# A nanobody against a bacterial response regulator

The target is a response regulator from Alphaproteobacteria: MLRVICGHVQEDFRVPDDILISVIDDDESLCLAMVGLIRSFGYRASGHGSAEAFLRSGEMARARCIVTDIHMAGLNGLELKQLLDEQECHVPVIMMTARTEEALLMRARESGALCLLQKPFPADALIGWIDKALAT

The starting nanobody, numbered sequentially along its chain, is: QVQLVESGGGLVQAGGSLRLSCAASGSNLDIFGMGWYRQAPGKQREVVATSLRRSPPEYADSVKGRFTISRDNDKNTVDLQMNNLKPEDTADYYCRAIIHLGPQDVETYWGQGTQVTVSS

This is the structural model for those sequences.
Amino acid sequence: MLRVICGHVQEDFRVPDDILISVIDDDESLCLAMVGLIRSFGYRASGHGSAEAFLRSGEMARARCIVTDIHMAGLNGLELKQLLDEQECHVPVIMMTARTEEALLMRARESGALCLLQKPFPADALIGWIDKALAT
Amino acid sequence: QVQLVESGGGLVQAGGSLRLSCAASGSNLDIFGMGWYRQAPGKQREVVATSLRRSPPEYADSVKGRFTISRDNDKNTVDLQMNNLKPEDTADYYCRAIIHLGPQDVETYWGQGTQVTVSS
Repeated sequence: MLRVICGHVQEDFRVPDDILISVIDDDESLCLAMVGLIRSFGYRASGHGSAEAFLRSGEMARARCIVTDIHMAGLNGLELKQLLDEQECHVPVIMMTARTEEALLMRARESGALCLLQKPFPADALIGWIDKALAT
Repeated sequence: QVQLVESGGGLVQAGGSLRLSCAASGSNLDIFGMGWYRQAPGKQREVVATSLRRSPPEYADSVKGRFTISRDNDKNTVDLQMNNLKPEDTADYYCRAIIHLGPQDVETYWGQGTQVTVSS
């Protein structure tokens, strides 16, 4: 039964307790903050300090959206996207960067990422793009 | 154990050319990508060119039109042809490989570097 009254505490229609958003950022404090924010909107979320850790977690097969920083010391976010494509993983990817050079924006678009967010960004921008990722 | 061995560095005059080569050693390597990075004294390591499989090569803006990356998947090698060299290209050049160790296990390997010096 769908409930008309919408609230995080009382919403029975919040169908997937198992909607997982995976967050990848080597800045631990930012990663934890984003995980907490995403959870406050009723999603499951997990944080990873590297793309390699994300891959080893097995979340590629389970996540409904991936939020990743581009600039990381190991496998970077653009390389991660290419690897996901190679493995036929079509989970939507939201990329984040502190840089906004035009060439970087074009590379992110060409990668097939859903969007590129410039840090810092407002909380509603991230959640809005996650909601859009889940609607597709 | 995967090892990357670079060669081809040296001293060259401005306007000259060099060809760097990197070979990945190991049995049955599943190489996702290879590339070249460089580090000038006192600066951070920066990407020069990358070659991921199933994608066109990518280049740093500063080297586009002058440098060409190419791979030989049978030999597990990646080459960097560097033309019209400039003094600002002076750096240690490092090979990088991204290799699958399993379906969800990827590791990045680096070579020890080869020095390129471009005199004016």

All structures and binding outcomes here are computed predictions, not measurements.

1. If we introduce R to L at position 53 (CDR2), with Q to S at 104 and V to L at 106 (CDR3), the prediction is much looser binding. Binder R53 originally forms a salt bridge with target E86, which leucine cannot do, while V106 rests against target L83 and Q104 grazes the surface near target R56. The variant has no reliable pose, so the loss cannot be apportioned.

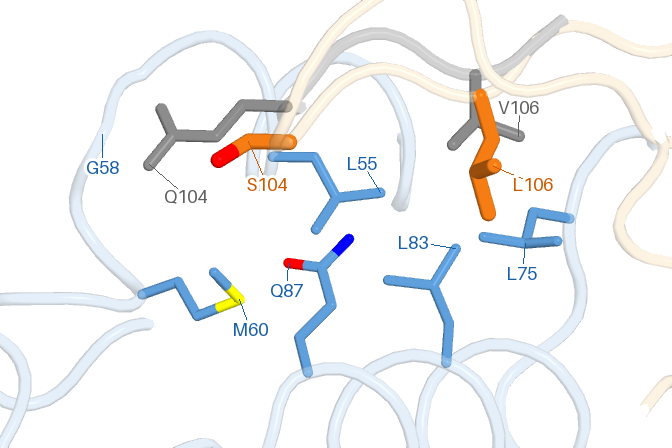
V to L at 106 and Q to S at 104, overlaid on the earlier pose near target L55, M60 and L83, with old side chains gray, new ones orange and target residues blue. Here and below, any dashes link polar atoms that lie close in one sampled model; a bond that most other predictions lack is treated as absent in the text.

2. Introducing R to K at position 53 sharply lowers the binder's predicted affinity. Lysine keeps the charge but loses the salt bridge and only brushes target E86. Arginine's longer reach and broad, flat tip probably suit this site better.

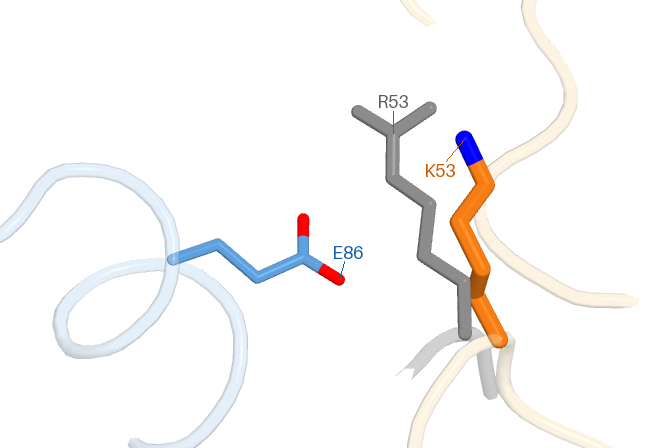
R to K at 53, beside target E86.

3. For P to G at position 103 with T to S at 108, both in CDR3, predicted binding is far lower. In the running best, the backbone of P103 hydrogen-bonds to target Q87, and T108 lies lightly against target E52 and L75. Glycine may make the loop too flexible, but the variant's placement is uncertain and neither substitution is isolated.

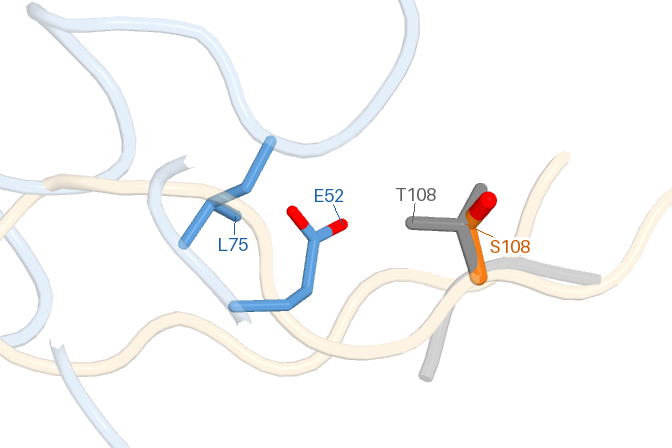
T to S at 108, overlaid on the earlier pose near target E52 and L75.

4. Against the running best, H to D at position 100 in CDR3 likely loses heavily on predicted binding. Histidine lies against target L83, and no dependable pose emerges with aspartate. A negative charge is plausibly costly beside this leucine, on a helix that also carries the acidic E79 and E86.

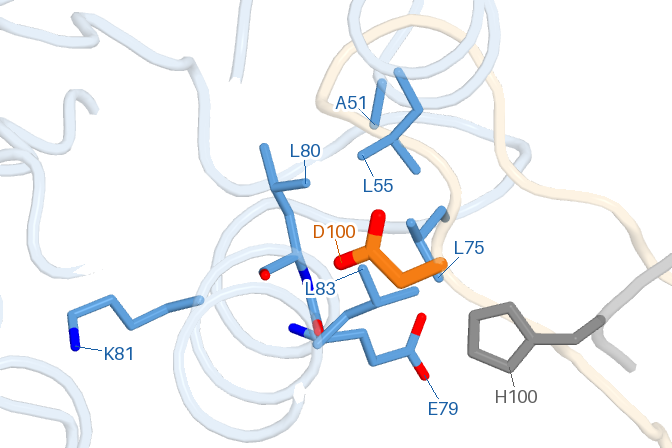
H to D at 100, overlaid on the earlier pose near target L75, E79 and L83.

5. Taken alone, the variant with L to R at position 52 in CDR2 may well bind far less tightly than the running best, the prediction suggests. Binder L52 nestles against target E79 and Q82. Arginine might seem a natural partner for E79, yet it yields no convincing complex, which suggests that the site prefers nonpolar packing.

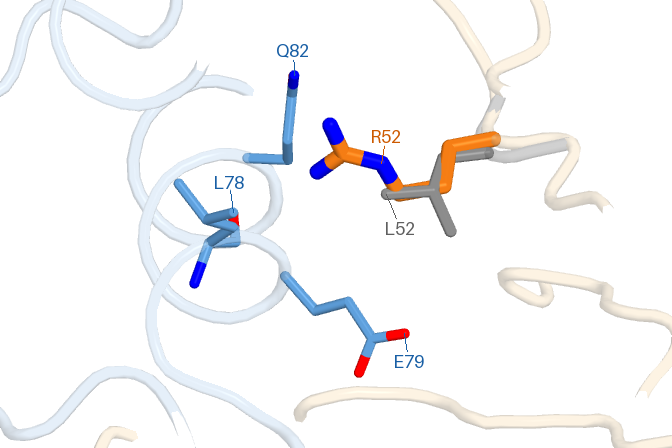
L to R at 52, overlaid on the earlier pose near target L78, E79 and Q82.

6. With R to Y at position 54 (CDR2), D to L at 105 and E to L at 107 (CDR3), we expect much looser binding. Binder R54 contacts target E86, D105 forms a salt bridge with target R56, and E107 skims the same arginine. Leucines cannot offer that charge pairing, though the tyrosine may also contribute, and the pose is unresolved.

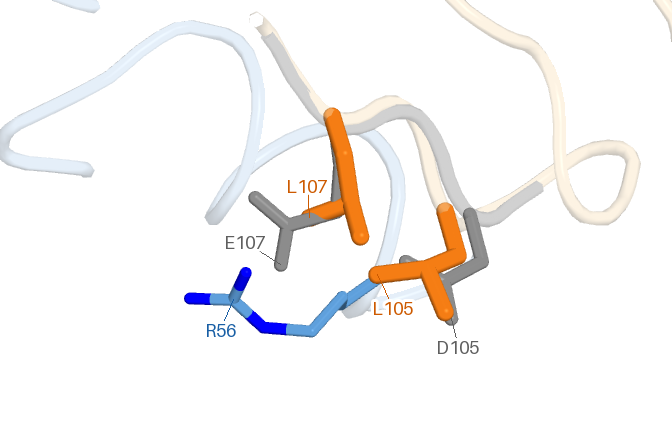
D to L at 105 and E to L at 107, beside target R56.

7. Introducing S to A at position 55 (CDR2), H to F at 100 and Q to N at 104 raises the binder's predicted affinity. Phenylalanine keeps the contact with target L83, and its nonpolar ring probably suits leucine well. Binder N104 gains a backbone-to-backbone hydrogen bond with target R56, where glutamine made only glancing contact. Meanwhile, binder position 55 gives up its hydrogen bond to target Q82, and P103 its bond to target Q87. The gain belongs to the set, which is carried forward as the running best.

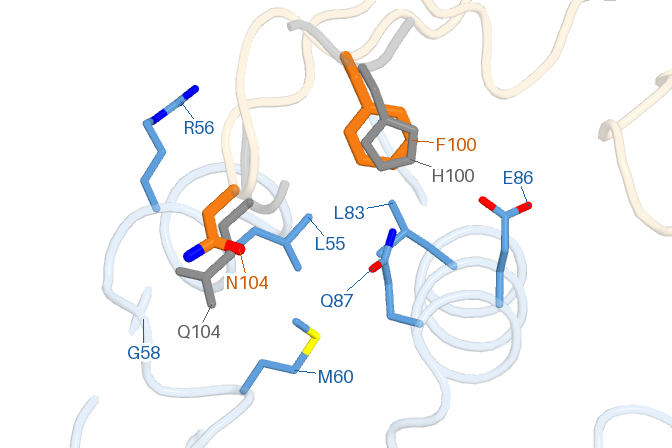
Q to N at 104 and H to F at 100, near target R56, L83 and Q87.

8. For E to D at position 58 (CDR2) with R to K at 96 (CDR3), predicted binding is higher. Both shorter side chains keep their partners: binder D58 pairs with target R107, and K96 retains the salt bridge to target E79 and the hydrogen bond to the G74 backbone. New hydrogen bonds join binder Y37 to target E79, the binder Y59 backbone to target R107, and binder T108 to target E52. The pair may let the surfaces settle closer, and both substitutions are carried forward.

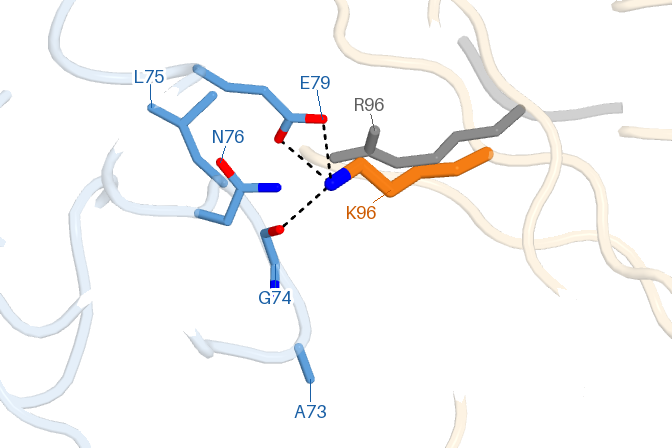
R to K at 96, near target G74, L75 and E79.

9. Against the running best, F to L at position 32 (CDR1), D to H at 58 and D to E at 105 are together predicted to lose by a wide margin. The ring of F32 spans target Q82, L83 and E86, and the aspartates pair with target R107 and R56. Reduced packing, lost charge or altered reach could each matter, and no trustworthy pose distinguishes them.

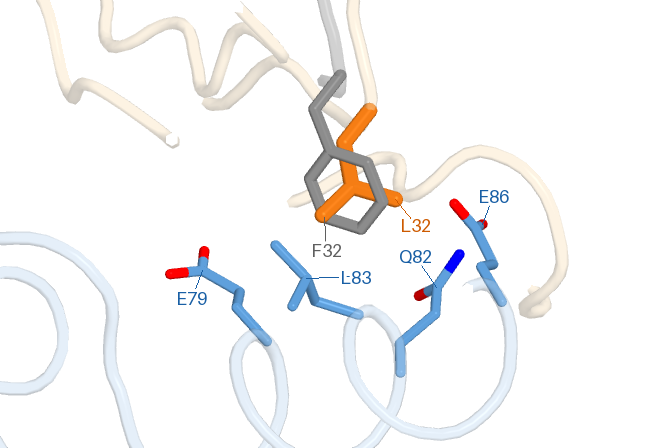
F to L at 32, near target Q82, L83 and E86.

10. The variant with R to Y at position 53, E to V at 107 and T to Y at 108 may well bind far less tightly, according to the model. In the running best, R53 and E107 form salt bridges with target E86 and R56. T108 fits against target G74 and hydrogen-bonds to E52 and the L75 backbone. The variant, which cannot be placed with confidence, removes both charges and may crowd the threonine's niche.

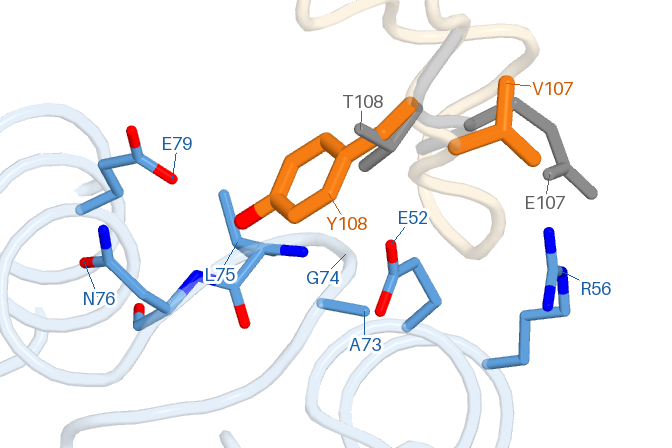
T to Y at 108 and E to V at 107, overlaid on the earlier pose near target E52, R56, G74 and L75.

11. If we introduce R to K at position 54 and F to L at 100, predicted binding stays about steady. Lysine still touches target E86 but lacks the salt bridge R54 has by now formed, and leucine hardly reaches target L83. The hydrogen bonds from binder Y37 and T108 to target E79 and E52 also disappear, as does the pairing of E107 with target R56. These losses do not explain a tie. The running best is unchanged.

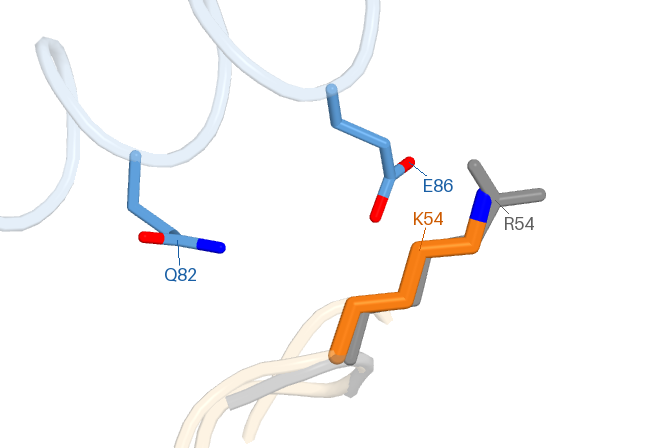
R to K at 54, near target Q82 and E86.

12. Introducing F to L at position 32 and T to I at 50 (CDR2) greatly lowers predicted affinity and leaves the pose undetermined. Leucine offers less surface than the ring covering target Q82, L83 and E86, while isoleucine replaces a polar residue at the fringe of target E79. Both variants with L32 fare poorly, which points to the ring without isolating it.

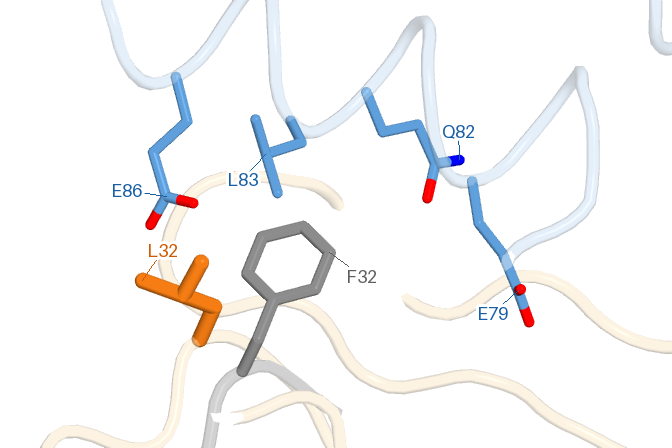
F to L at 32, near target E79, Q82, L83 and E86.

13. For R to G at position 54, predicted binding is higher. Glycine gives up the salt bridge with target E86 and only grazes Q82 and E86. Neighbouring binder R53 loses its own salt bridge to E86 but gains a backbone hydrogen bond to target Q82. Glycine's flexibility may let CDR2 seat better, and R53's value evidently goes beyond charge pairing. This variant becomes the running best.

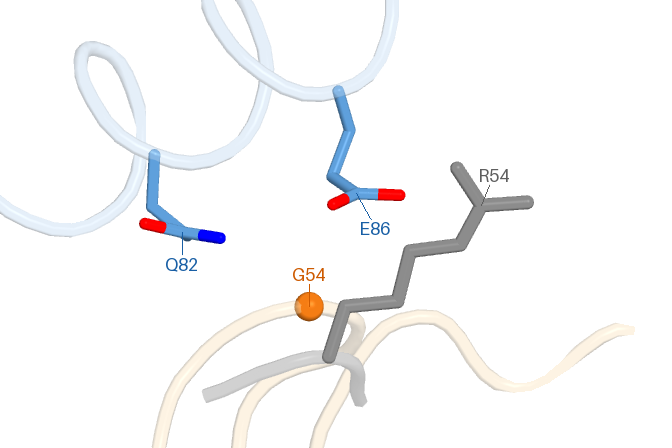
R to G at 54, near target Q82 and E86.

14. Against the running best, D to Y at position 58, D to M at 105 and T to W at 108 likely lose heavily on computed binding. Neutral side chains replace the partners of target R107 and R56, and a bulky indole replaces the threonine bonded to target E52 and L75. Any of these could account for the lack of a settled pose.

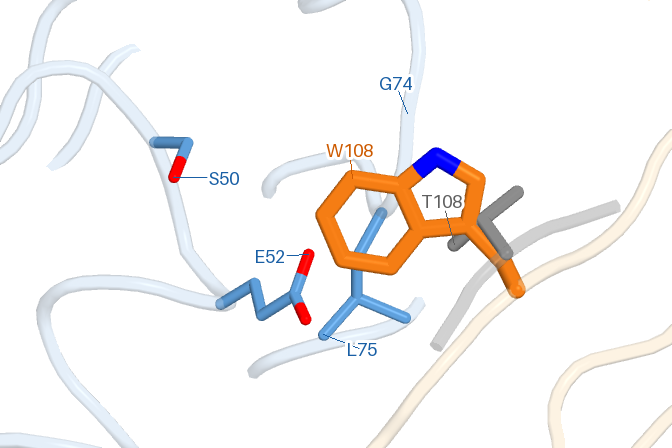
T to W at 108, near target E52, G74 and L75.

15. Taken alone, the variant with G to Y at position 54 is predicted to bind far less tightly than the running best. Tyrosine lies against target E86, and binder R53 regains its salt bridge there but loses its backbone bond to target Q82. The ring may hold the loop in a poorer position, which the added contact does not repay.

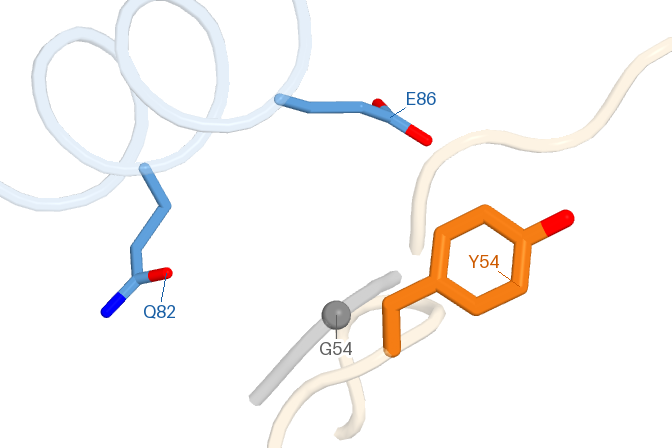
G to Y at 54, near target Q82 and E86.

16. If we introduce L to W at position 52 and D to E at 58, the model gives looser binding. Tryptophan still meets target E79 and Q82, and glutamate still pairs with target R107. Binder R53 recovers its salt bridge, and Q44 and K96 gain packing against target R99 and E79. However, the backbone bonds from binder R53 to target Q82 and from Y59 to target R107 vanish, along with A55's packing against Q82. The larger side chains may displace CDR2, and neither is kept.

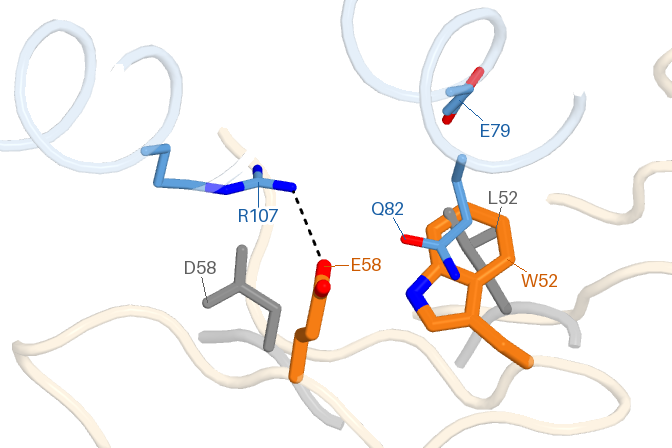
L to W at 52 and D to E at 58, near target E79, Q82 and R107.

The best design overall comes from step 13 and is predicted to bind far better than the start, with a confidently modelled interface. It carries G54, A55, D58, K96, F100 and N104.

Its sequence is: QVQLVESGGGLVQAGGSLRLSCAASGSNLDIFGMGWYRQAPGKQREVVATSLRGAPPDYADSVKGRFTISRDNDKNTVDLQMNNLKPEDTADYYCKAIIFLGPNDVETYWGQGTQVTVSS

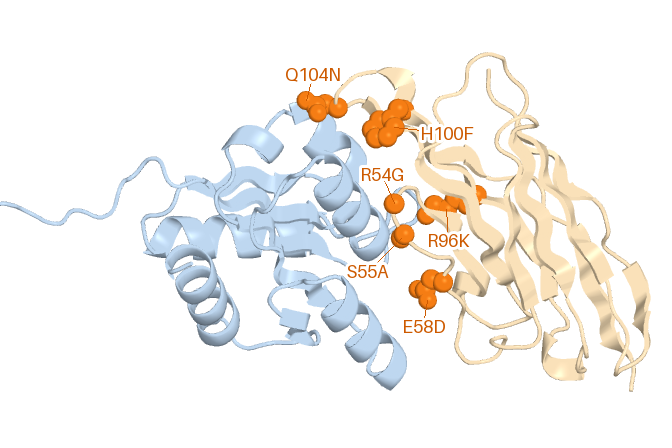
The final complex, with the target pale blue, the binder pale orange and side chains that differ from the start as orange spheres.

The predictions favor a binder that covers the target helix from E79 to E86 with nonpolar side chains: F32 and F100 against L83, and L52 and I98 against E79. Around this core they favor matched charges, with binder K96 facing target E79, D58 facing R107, and D105 and E107 facing R56. They also favor arginine at binder position 53, glycine at 54, and a small hydrogen-bonding threonine at 108, although T108 is only ever changed alongside other residues.

The substitutions to avoid, on these predictions, are aspartate at 100, arginine at 52, lysine at 53 and tyrosine at 54. Combinations that shrink F32, neutralize the acidic positions or enlarge T108 also fare poorly. In CDR2, the models appear to reward backbone hydrogen bonds to target Q82 and R107 more than additional salt bridges to E86.